# Binder variants against a Bacteroidia nucleoside diphosphate kinase regulator

Target sequence: MEEKIKITELDYTRLSNLVGLARKEKGIELKNLEALAHEIKRAEKVNSKEISSEFITMNSIVHVENIDTQKPMKIKIVYPKEADFTKGHVSVLSPLGSALLGYKVGDTVQFEAPRGKVSIKILAIEYQPEANGEYAI

Starting binder: GDEELDRLLSGMSLDEVEFFKMFRYYAGAYDIKQKIRREVRERKQRRAGDEDDELDEEDEEEIERLWEEQMDRMERIIERHLRKKRREQ

Predicted structure:
Amino acid sequence: MEEKIKITELDYTRLSNLVGLARKEKGIELKNLEALAHEIKRAEKVNSKEISSEFITMNSIVHVENIDTQKPMKIKIVYPKEADFTKGHVSVLSPLGSALLGYKVGDTVQFEAPRGKVSIKILAIEYQPEANGEYAI
Amino acid sequence: GDEELDRLLSGMSLDEVEFFKMFRYYAGAYDIKQKIRREVRERKQRRAGDEDDELDEEDEEEIERLWEEQMDRMERIIERHLRKKRREQ
């Protein structure tokens, strides 16, 4: 991918620390983690007050669609300790969460899941903290 | 456990159970595996002391086996609830 994803400076700081800690865990799926690390390192870092509302940031609530099944899903991208898949709260370290961060409405992303490769289309962002004046989450 | 999952799913609508199933594959599987990994690491620390908390190939094979068993049990429970709720609709 030639175009950089966009993330806030706050998200970059918190995600860098998270990735650093996760790297120290033996047996973690390094391929997915290093892909996330690479994307956030190369990402365009934007002030929280200036990021466009079309980009997925941490704690954003988004509507996505599995392209193969055409089933829509509503999810919230969260830090690992806040993950609760019964509520649709998806860890940014999971394959789905890491594939979505920093992409925008209309994009299609791919990731490896237990049943194989999955393609997800980003339909809409229901809530982005920054668009709602919440710059510290 | 299995009884807690059974209670959770009993309280969901059909649409909620279908949503839960989708998240099982895309996000929940990851979280479950990380929990299993922490438990195996903690067990290894108790046996070998805290100076060697690195997981080796045998540990990773055990993690994978435990994870597959958990996912299979979860799938069976979810499918039972889906069949029941579809008949009630």

All structures and binding outcomes here are predicted from modelled complexes, not measured.

## Methionine 22 to arginine, arginine 37 to alanine

Q: Do these changes favor or disfavor binding?

A: Neither, by prediction, so the starting binder remains the baseline. In binder helix 2, Met22 has no steady partner, and arginine only grazes target Thr69. In helix 3, alanine gives up Arg37's hydrogen bond to the target's Gly27 backbone. New contacts with target Lys71 and Leu96 may compensate.

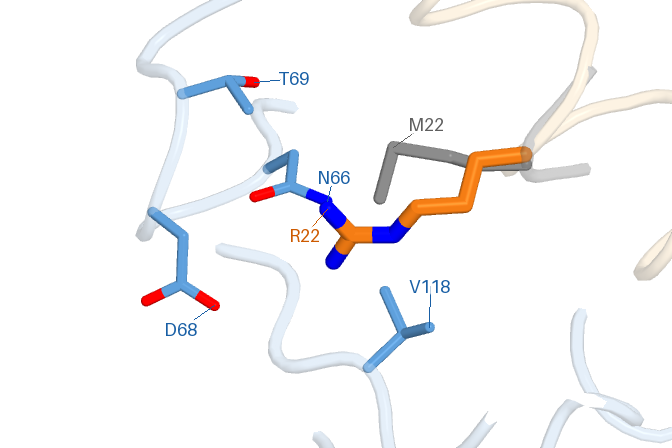
Methionine 22 to arginine near target Asn66, Asp68, Thr69 and Val118, with the old side chain gray, the new orange and target residues blue. The close-ups each come from a single predicted structure, whose polar contacts are dashed; the description keeps to bonds found in a majority of the models.

## Glutamate 18 to arginine, glutamate 75 to arginine

Q: What happens to binding in this candidate?

A: It likely goes down, and the baseline stays. Binder Glu18 forms a salt bridge with target Lys71, while Glu75 in helix 4 has no steady partner. The candidate cannot be placed reliably, but arginine may repel that lysine.

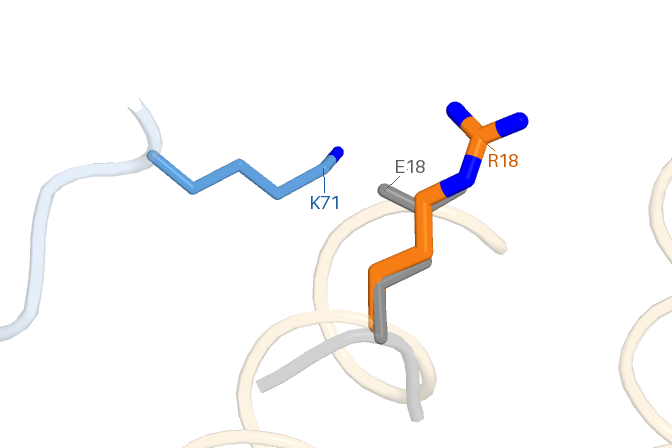
Glutamate 18 to arginine, overlaid on the baseline pose beside target Lys71.

## Alanine 27 to leucine, tyrosine 30 to methionine

Q: Does this candidate outperform the baseline at binding?

A: No, it is predicted to underperform and is dropped. The binder's loop residue Ala27 rests against target Val90, and Tyr30 against target Leu93 and Ser94. The new arrangement is uncertain; crowding by leucine or loss of the aromatic ring could be responsible.

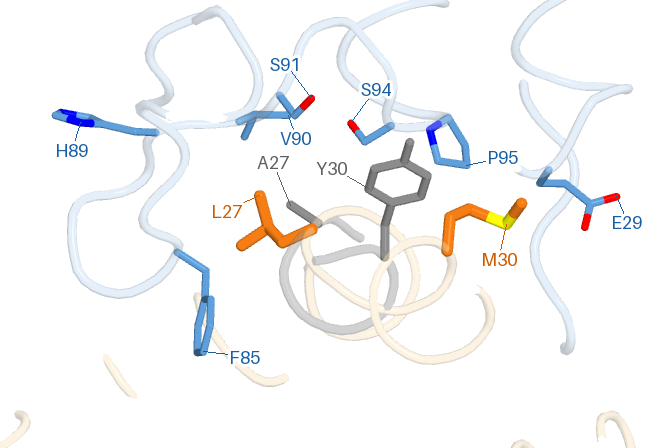
Alanine 27 to leucine and tyrosine 30 to methionine, near target Val90, Ser94 and Pro95.

## Phenylalanine 23 to valine, alanine 48 to serine

Q: In which direction, if any, does binding move?

A: No shift is predicted, and the baseline stays. Binder Phe23 touches target Ile75, Phe85, Gly88, Val90 and Leu96, whereas the smaller valine reaches Met73 and Phe85. Binder position 48 stays outside the interface. The contacts do not explain this tolerance.

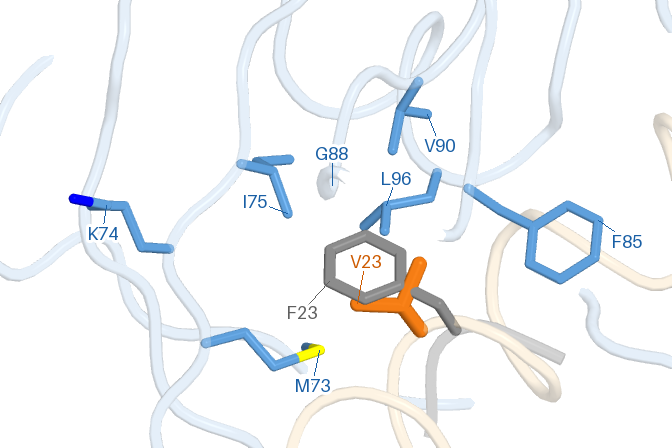
Phenylalanine 23 to valine, among target Met73, Ile75, Phe85, Val90 and Leu96.

## Aspartate 31 to tyrosine, lysine 33 to threonine

Q: Is this candidate a tighter or looser binder than the baseline?

A: Looser, by prediction, so it is set aside. In binder helix 3, Asp31 meets target Ala83 and Lys33 has no steady partner. No dependable complex emerges, though tyrosine may be too bulky here.

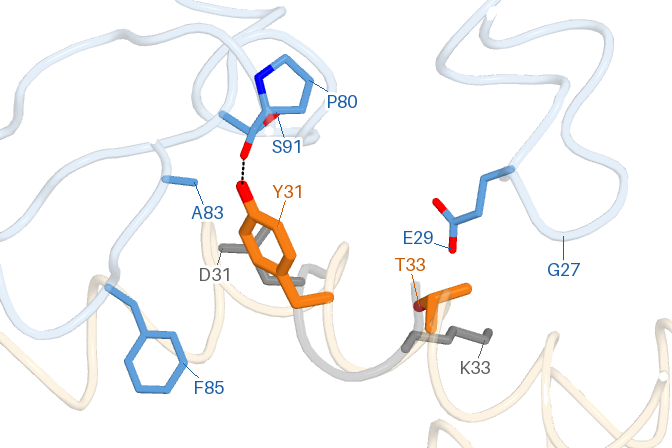
Aspartate 31 to tyrosine and lysine 33 to threonine, near target Glu29, Ala83 and Ser91.

## Phenylalanine 20 to isoleucine, tyrosine 25 to glutamate

Q: Is the binder improved by these changes?

A: It appears so in the model, and this becomes the baseline. In binder helix 2, isoleucine keeps phenylalanine's contacts with target Phe85 and Thr86. Glu25 settles against target Pro114, which tyrosine only brushes, and binder Arg24 gains contact with target Phe85. Closer packing may help, but neither change earns sole credit.

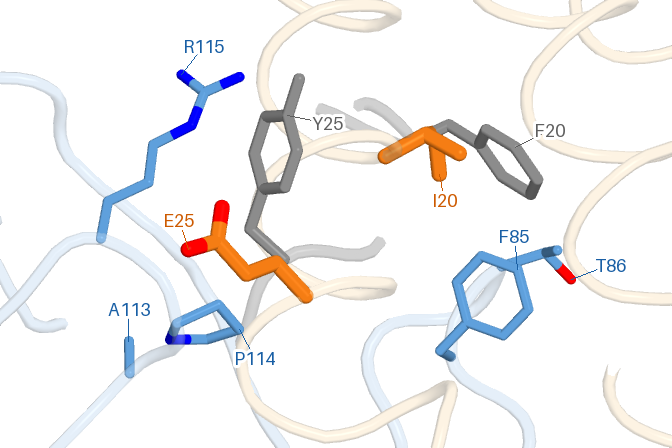
Phenylalanine 20 to isoleucine and tyrosine 25 to glutamate, with target Phe85, Thr86, Pro114 and Arg115.

## Aspartate 15 to tryptophan, glycine 28 to glutamate

Q: Does this pair favor or disfavor binding?

A: It strongly disfavors predicted binding and is dropped. Binder Asp15 forms a salt bridge with target Lys71, and Gly28 lightly touches target Phe85. The candidate's placement is unreliable, but tryptophan cannot keep the bridge, and glutamate may force charge against a hydrophobic ring.

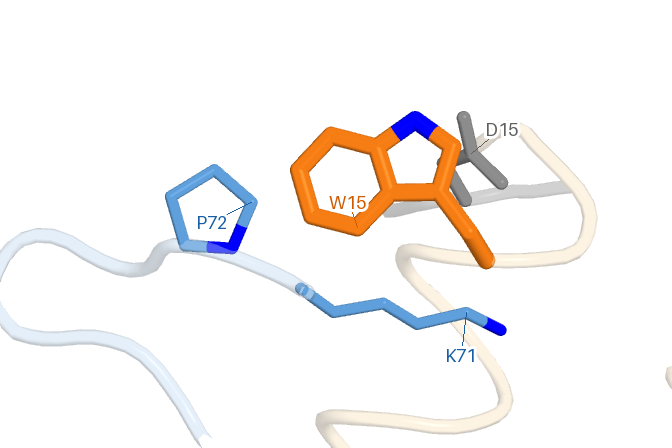
Aspartate 15 to tryptophan, beside target Lys71 and Pro72.

## Phenylalanine 19 to alanine, aspartate 31 to glutamate

Q: What happens to binding with these changes?

A: It likely goes up greatly, and both carry forward. Alanine gives up Phe19's contacts with target Pro72 and Met73. Where Asp31 touches target Ala83, Glu31 hydrogen-bonds to the target's Ser91 backbone, plausibly through its longer reach. Binder Gln34 and Arg37 also engage target Ile28 and Gly27, respectively, suggesting a better-seated helix 3.

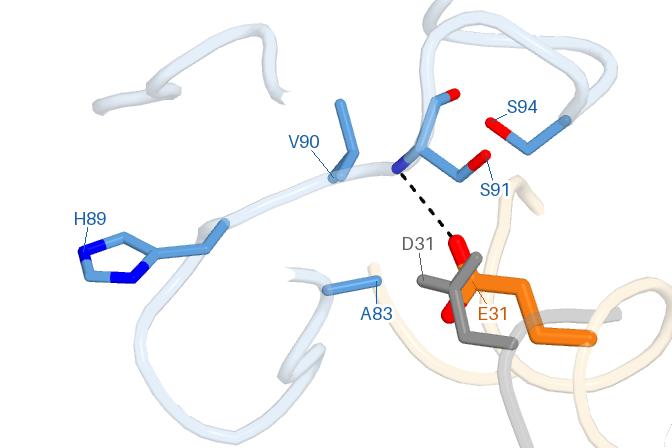
Aspartate 31 to glutamate, near target Ala83, Val90 and Ser91.

## Arginine 24 to phenylalanine, arginine 41 to leucine

Q: Does this candidate bind better than the baseline?

A: Yes, it is predicted to, and it becomes the baseline. Binder position 24 still meets target Phe85, and position 41 target Lys26. Aromatic pairing and less positive charge beside lysine may both help. Binder Lys33 gains a salt bridge and Gln34 a hydrogen bond to target Glu29, although binder Glu25 and Glu31 lose some packing.

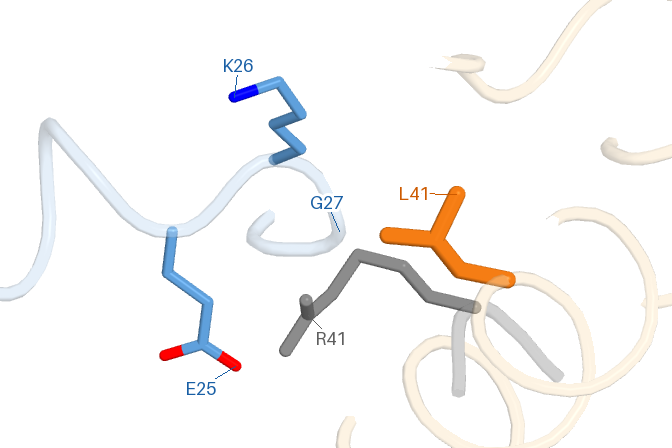
Arginine 41 to leucine, beside target Glu25, Lys26 and Gly27.

## Isoleucine 20 to phenylalanine, glutamate 25 to tyrosine

Q: Which way does binding move when these starting residues return?

A: Neither way, by prediction, so the baseline stays. Phe20 adds target Phe85 to Ile20's contact with target Thr86. Tyr25 trades a salt bridge with target Arg115 for packing against it and Pro114. The earlier advantage of isoleucine and glutamate seems to depend on the surrounding residues.

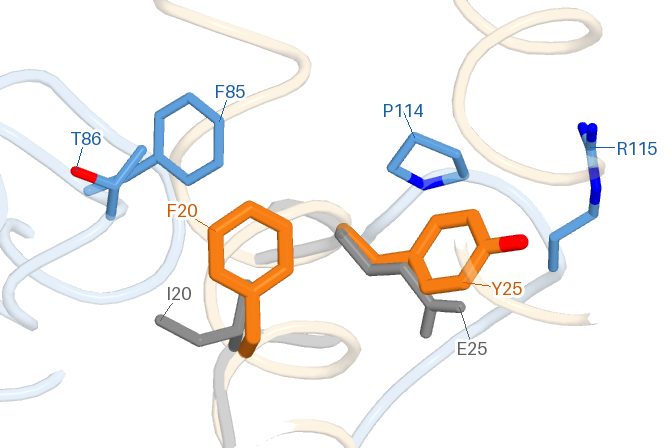
Isoleucine 20 to phenylalanine and glutamate 25 to tyrosine, with target Phe85, Thr86, Pro114 and Arg115.

## Leucine 5 to serine, tyrosine 26 to phenylalanine

Q: Does this candidate bind more tightly or more loosely?

A: More loosely in the model, so it is dropped. In binder helix 2, Phe26 keeps tyrosine's hydrophobic contacts with target Met73, Leu96, Phe111 and Val118, but lacks the hydroxyl for a hydrogen bond to target Asn66. That may matter, though position 5 in helix 1 also loses a faint contact with target Thr86.

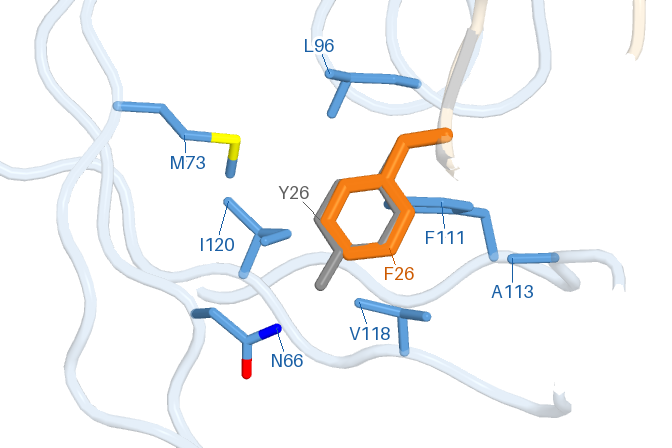
Tyrosine 26 to phenylalanine, among target Asn66, Met73, Leu96, Phe111 and Val118.

## Isoleucine 20 to phenylalanine, aspartate 53 to glutamate

Q: Do these changes improve the binder?

A: It appears not; predicted binding is similar and the baseline stays. Phe20 again adds target Phe85, while either acid at binder loop position 53 only skims target Lys26. Losing the salt bridge to target Arg115 may offset the added packing.

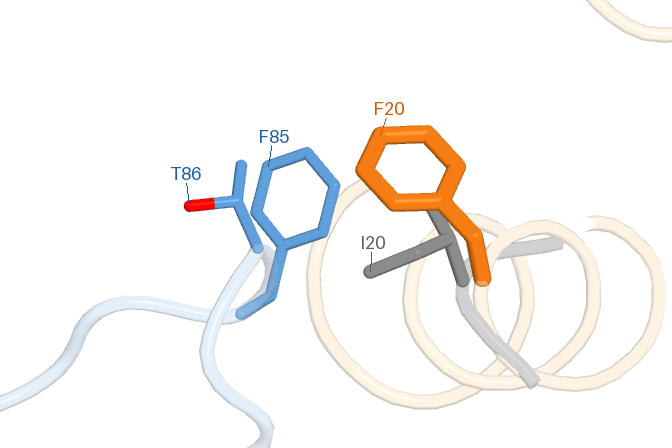
Isoleucine 20 to phenylalanine, beside target Phe85 and Thr86.

## Glutamate 25 to tyrosine, aspartate 53 to glutamate

Q: Is binding favored or disfavored here?

A: Neither, by prediction, and the baseline holds. Tyr25 lies against target Pro114 and Arg115 and hydrogen-bonds to the latter, perhaps making up for glutamate's salt bridge. Binder position 53 remains peripheral.

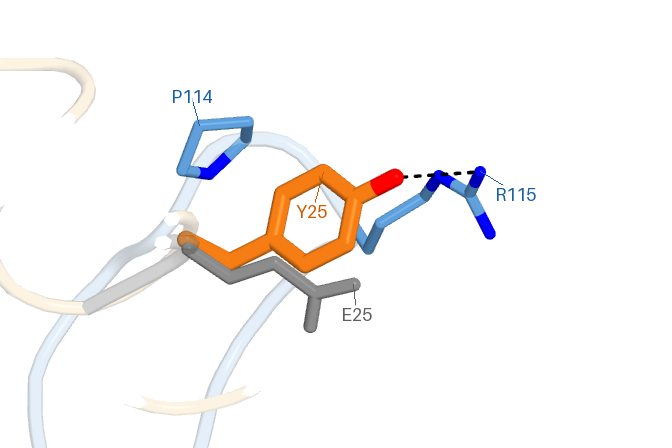
Glutamate 25 to tyrosine, beside target Pro114 and Arg115.

## Glutamine 45 to isoleucine, aspartate 53 to leucine

Q: What becomes of binding in this candidate?

A: It likely stays put, as does the baseline. Both original residues only graze target Lys26; leucine still does, while isoleucine loses touch. Binder Asp52 gains a salt bridge to that lysine as binder Glu25 loses its bridge to target Arg115, possibly an even trade.

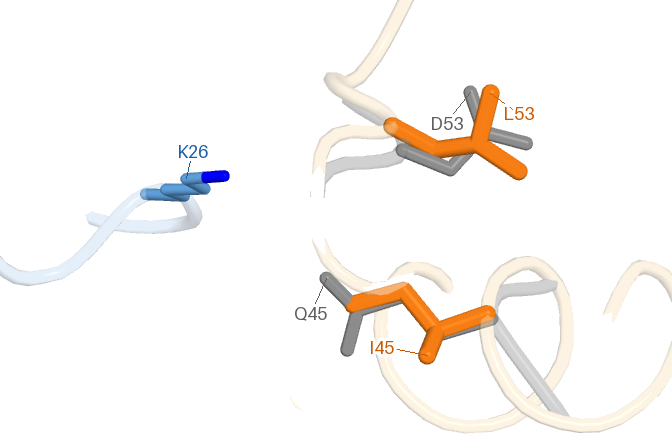
Glutamine 45 to isoleucine and aspartate 53 to leucine, near target Lys26.

## Leucine 5 to isoleucine, alanine 27 to methionine

Q: Does this pair outperform the baseline?

A: No, it is computed to underperform and is dropped. Ile5 loses leucine's faint contact with target Thr86. Met27 reaches beyond alanine's partner, target Val90, to Ala83, Phe85 and Ser94, yet binder Glu25, Tyr30 and Met74 each lose an interaction. The added bulk may unsettle the wider interface.

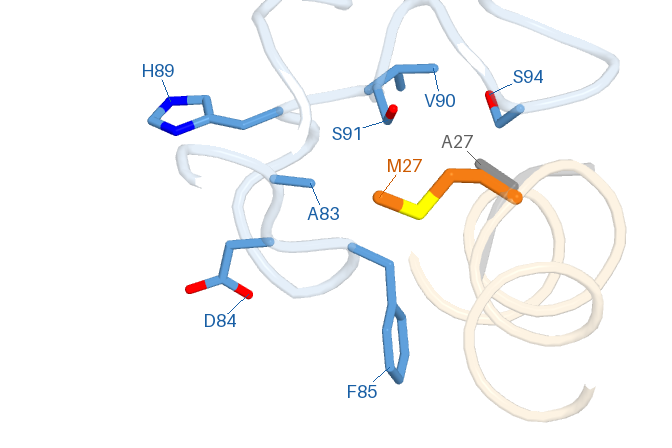
Alanine 27 to methionine, among target Ala83, Phe85, Val90 and Ser94.

## Phenylalanine 24 to valine, tyrosine 26 to tryptophan

Q: In which direction does binding shift, if at all?

A: Downward: predicted binding deteriorates, and the baseline stays. Val24 still meets target Phe85, but without a ring. Trp26 keeps tyrosine's hydrophobic partners and adds target Ile120, yet loses the hydrogen bonds to target Asn66 and the Leu96 backbone. Either change could be responsible.

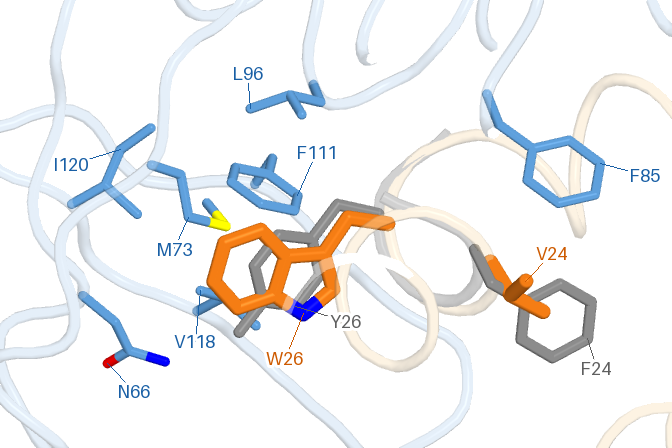
Phenylalanine 24 to valine and tyrosine 26 to tryptophan, with target Asn66, Phe85, Leu96 and Ile120.

## What this target wants from a binder

The best design combines Ala19, Ile20, Phe24, Glu25, Glu31 and Leu41, and is predicted to bind far better than the start.

Its sequence: GDEELDRLLSGMSLDEVEAIKMFFEYAGAYEIKQKIRREVLERKQRRAGDEDDELDEEDEEEIERLWEEQMDRMERIIERHLRKKRREQ

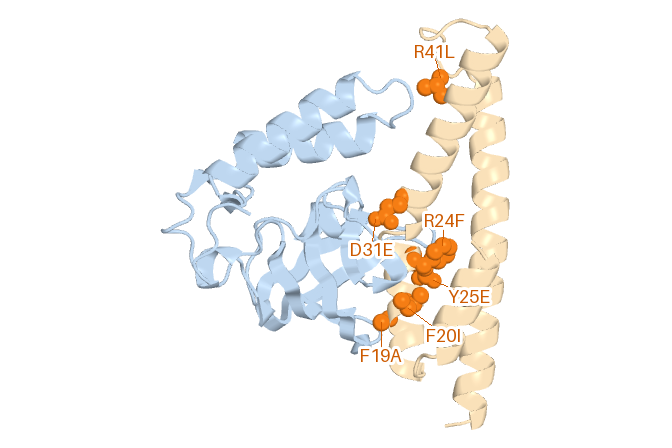
The whole final complex, with the target pale blue, the binder pale orange and side chains that differ from the start as orange spheres.

The predictions favor a hydrophobic face on binder helix 2. Phe23 and Phe24 meet target Phe85, though position 23 tolerates valine in the starting design. Tyr26 supplies both a ring for the target's Met73, Leu96, Phe111 and Val118 patch and a hydrogen bond to Asn66. Binder position 20 accepts isoleucine or phenylalanine, and 25 glutamate or tyrosine.

They also favor a small Ala27 against target Val90, and acidic residues near target Lys71. Along binder helix 3, they favor Tyr30 against target Leu93 and Ser94, glutamate at 31, hydrogen-bond donors facing target Glu29, and Leu41 beside target Lys26.

The models argue against enlarging binder positions 27 or 28, replacing Tyr26 or Tyr30, putting tyrosine at 31, or removing the acids at 15 and 18. Because the changes come in pairs, each single-position preference remains an inference.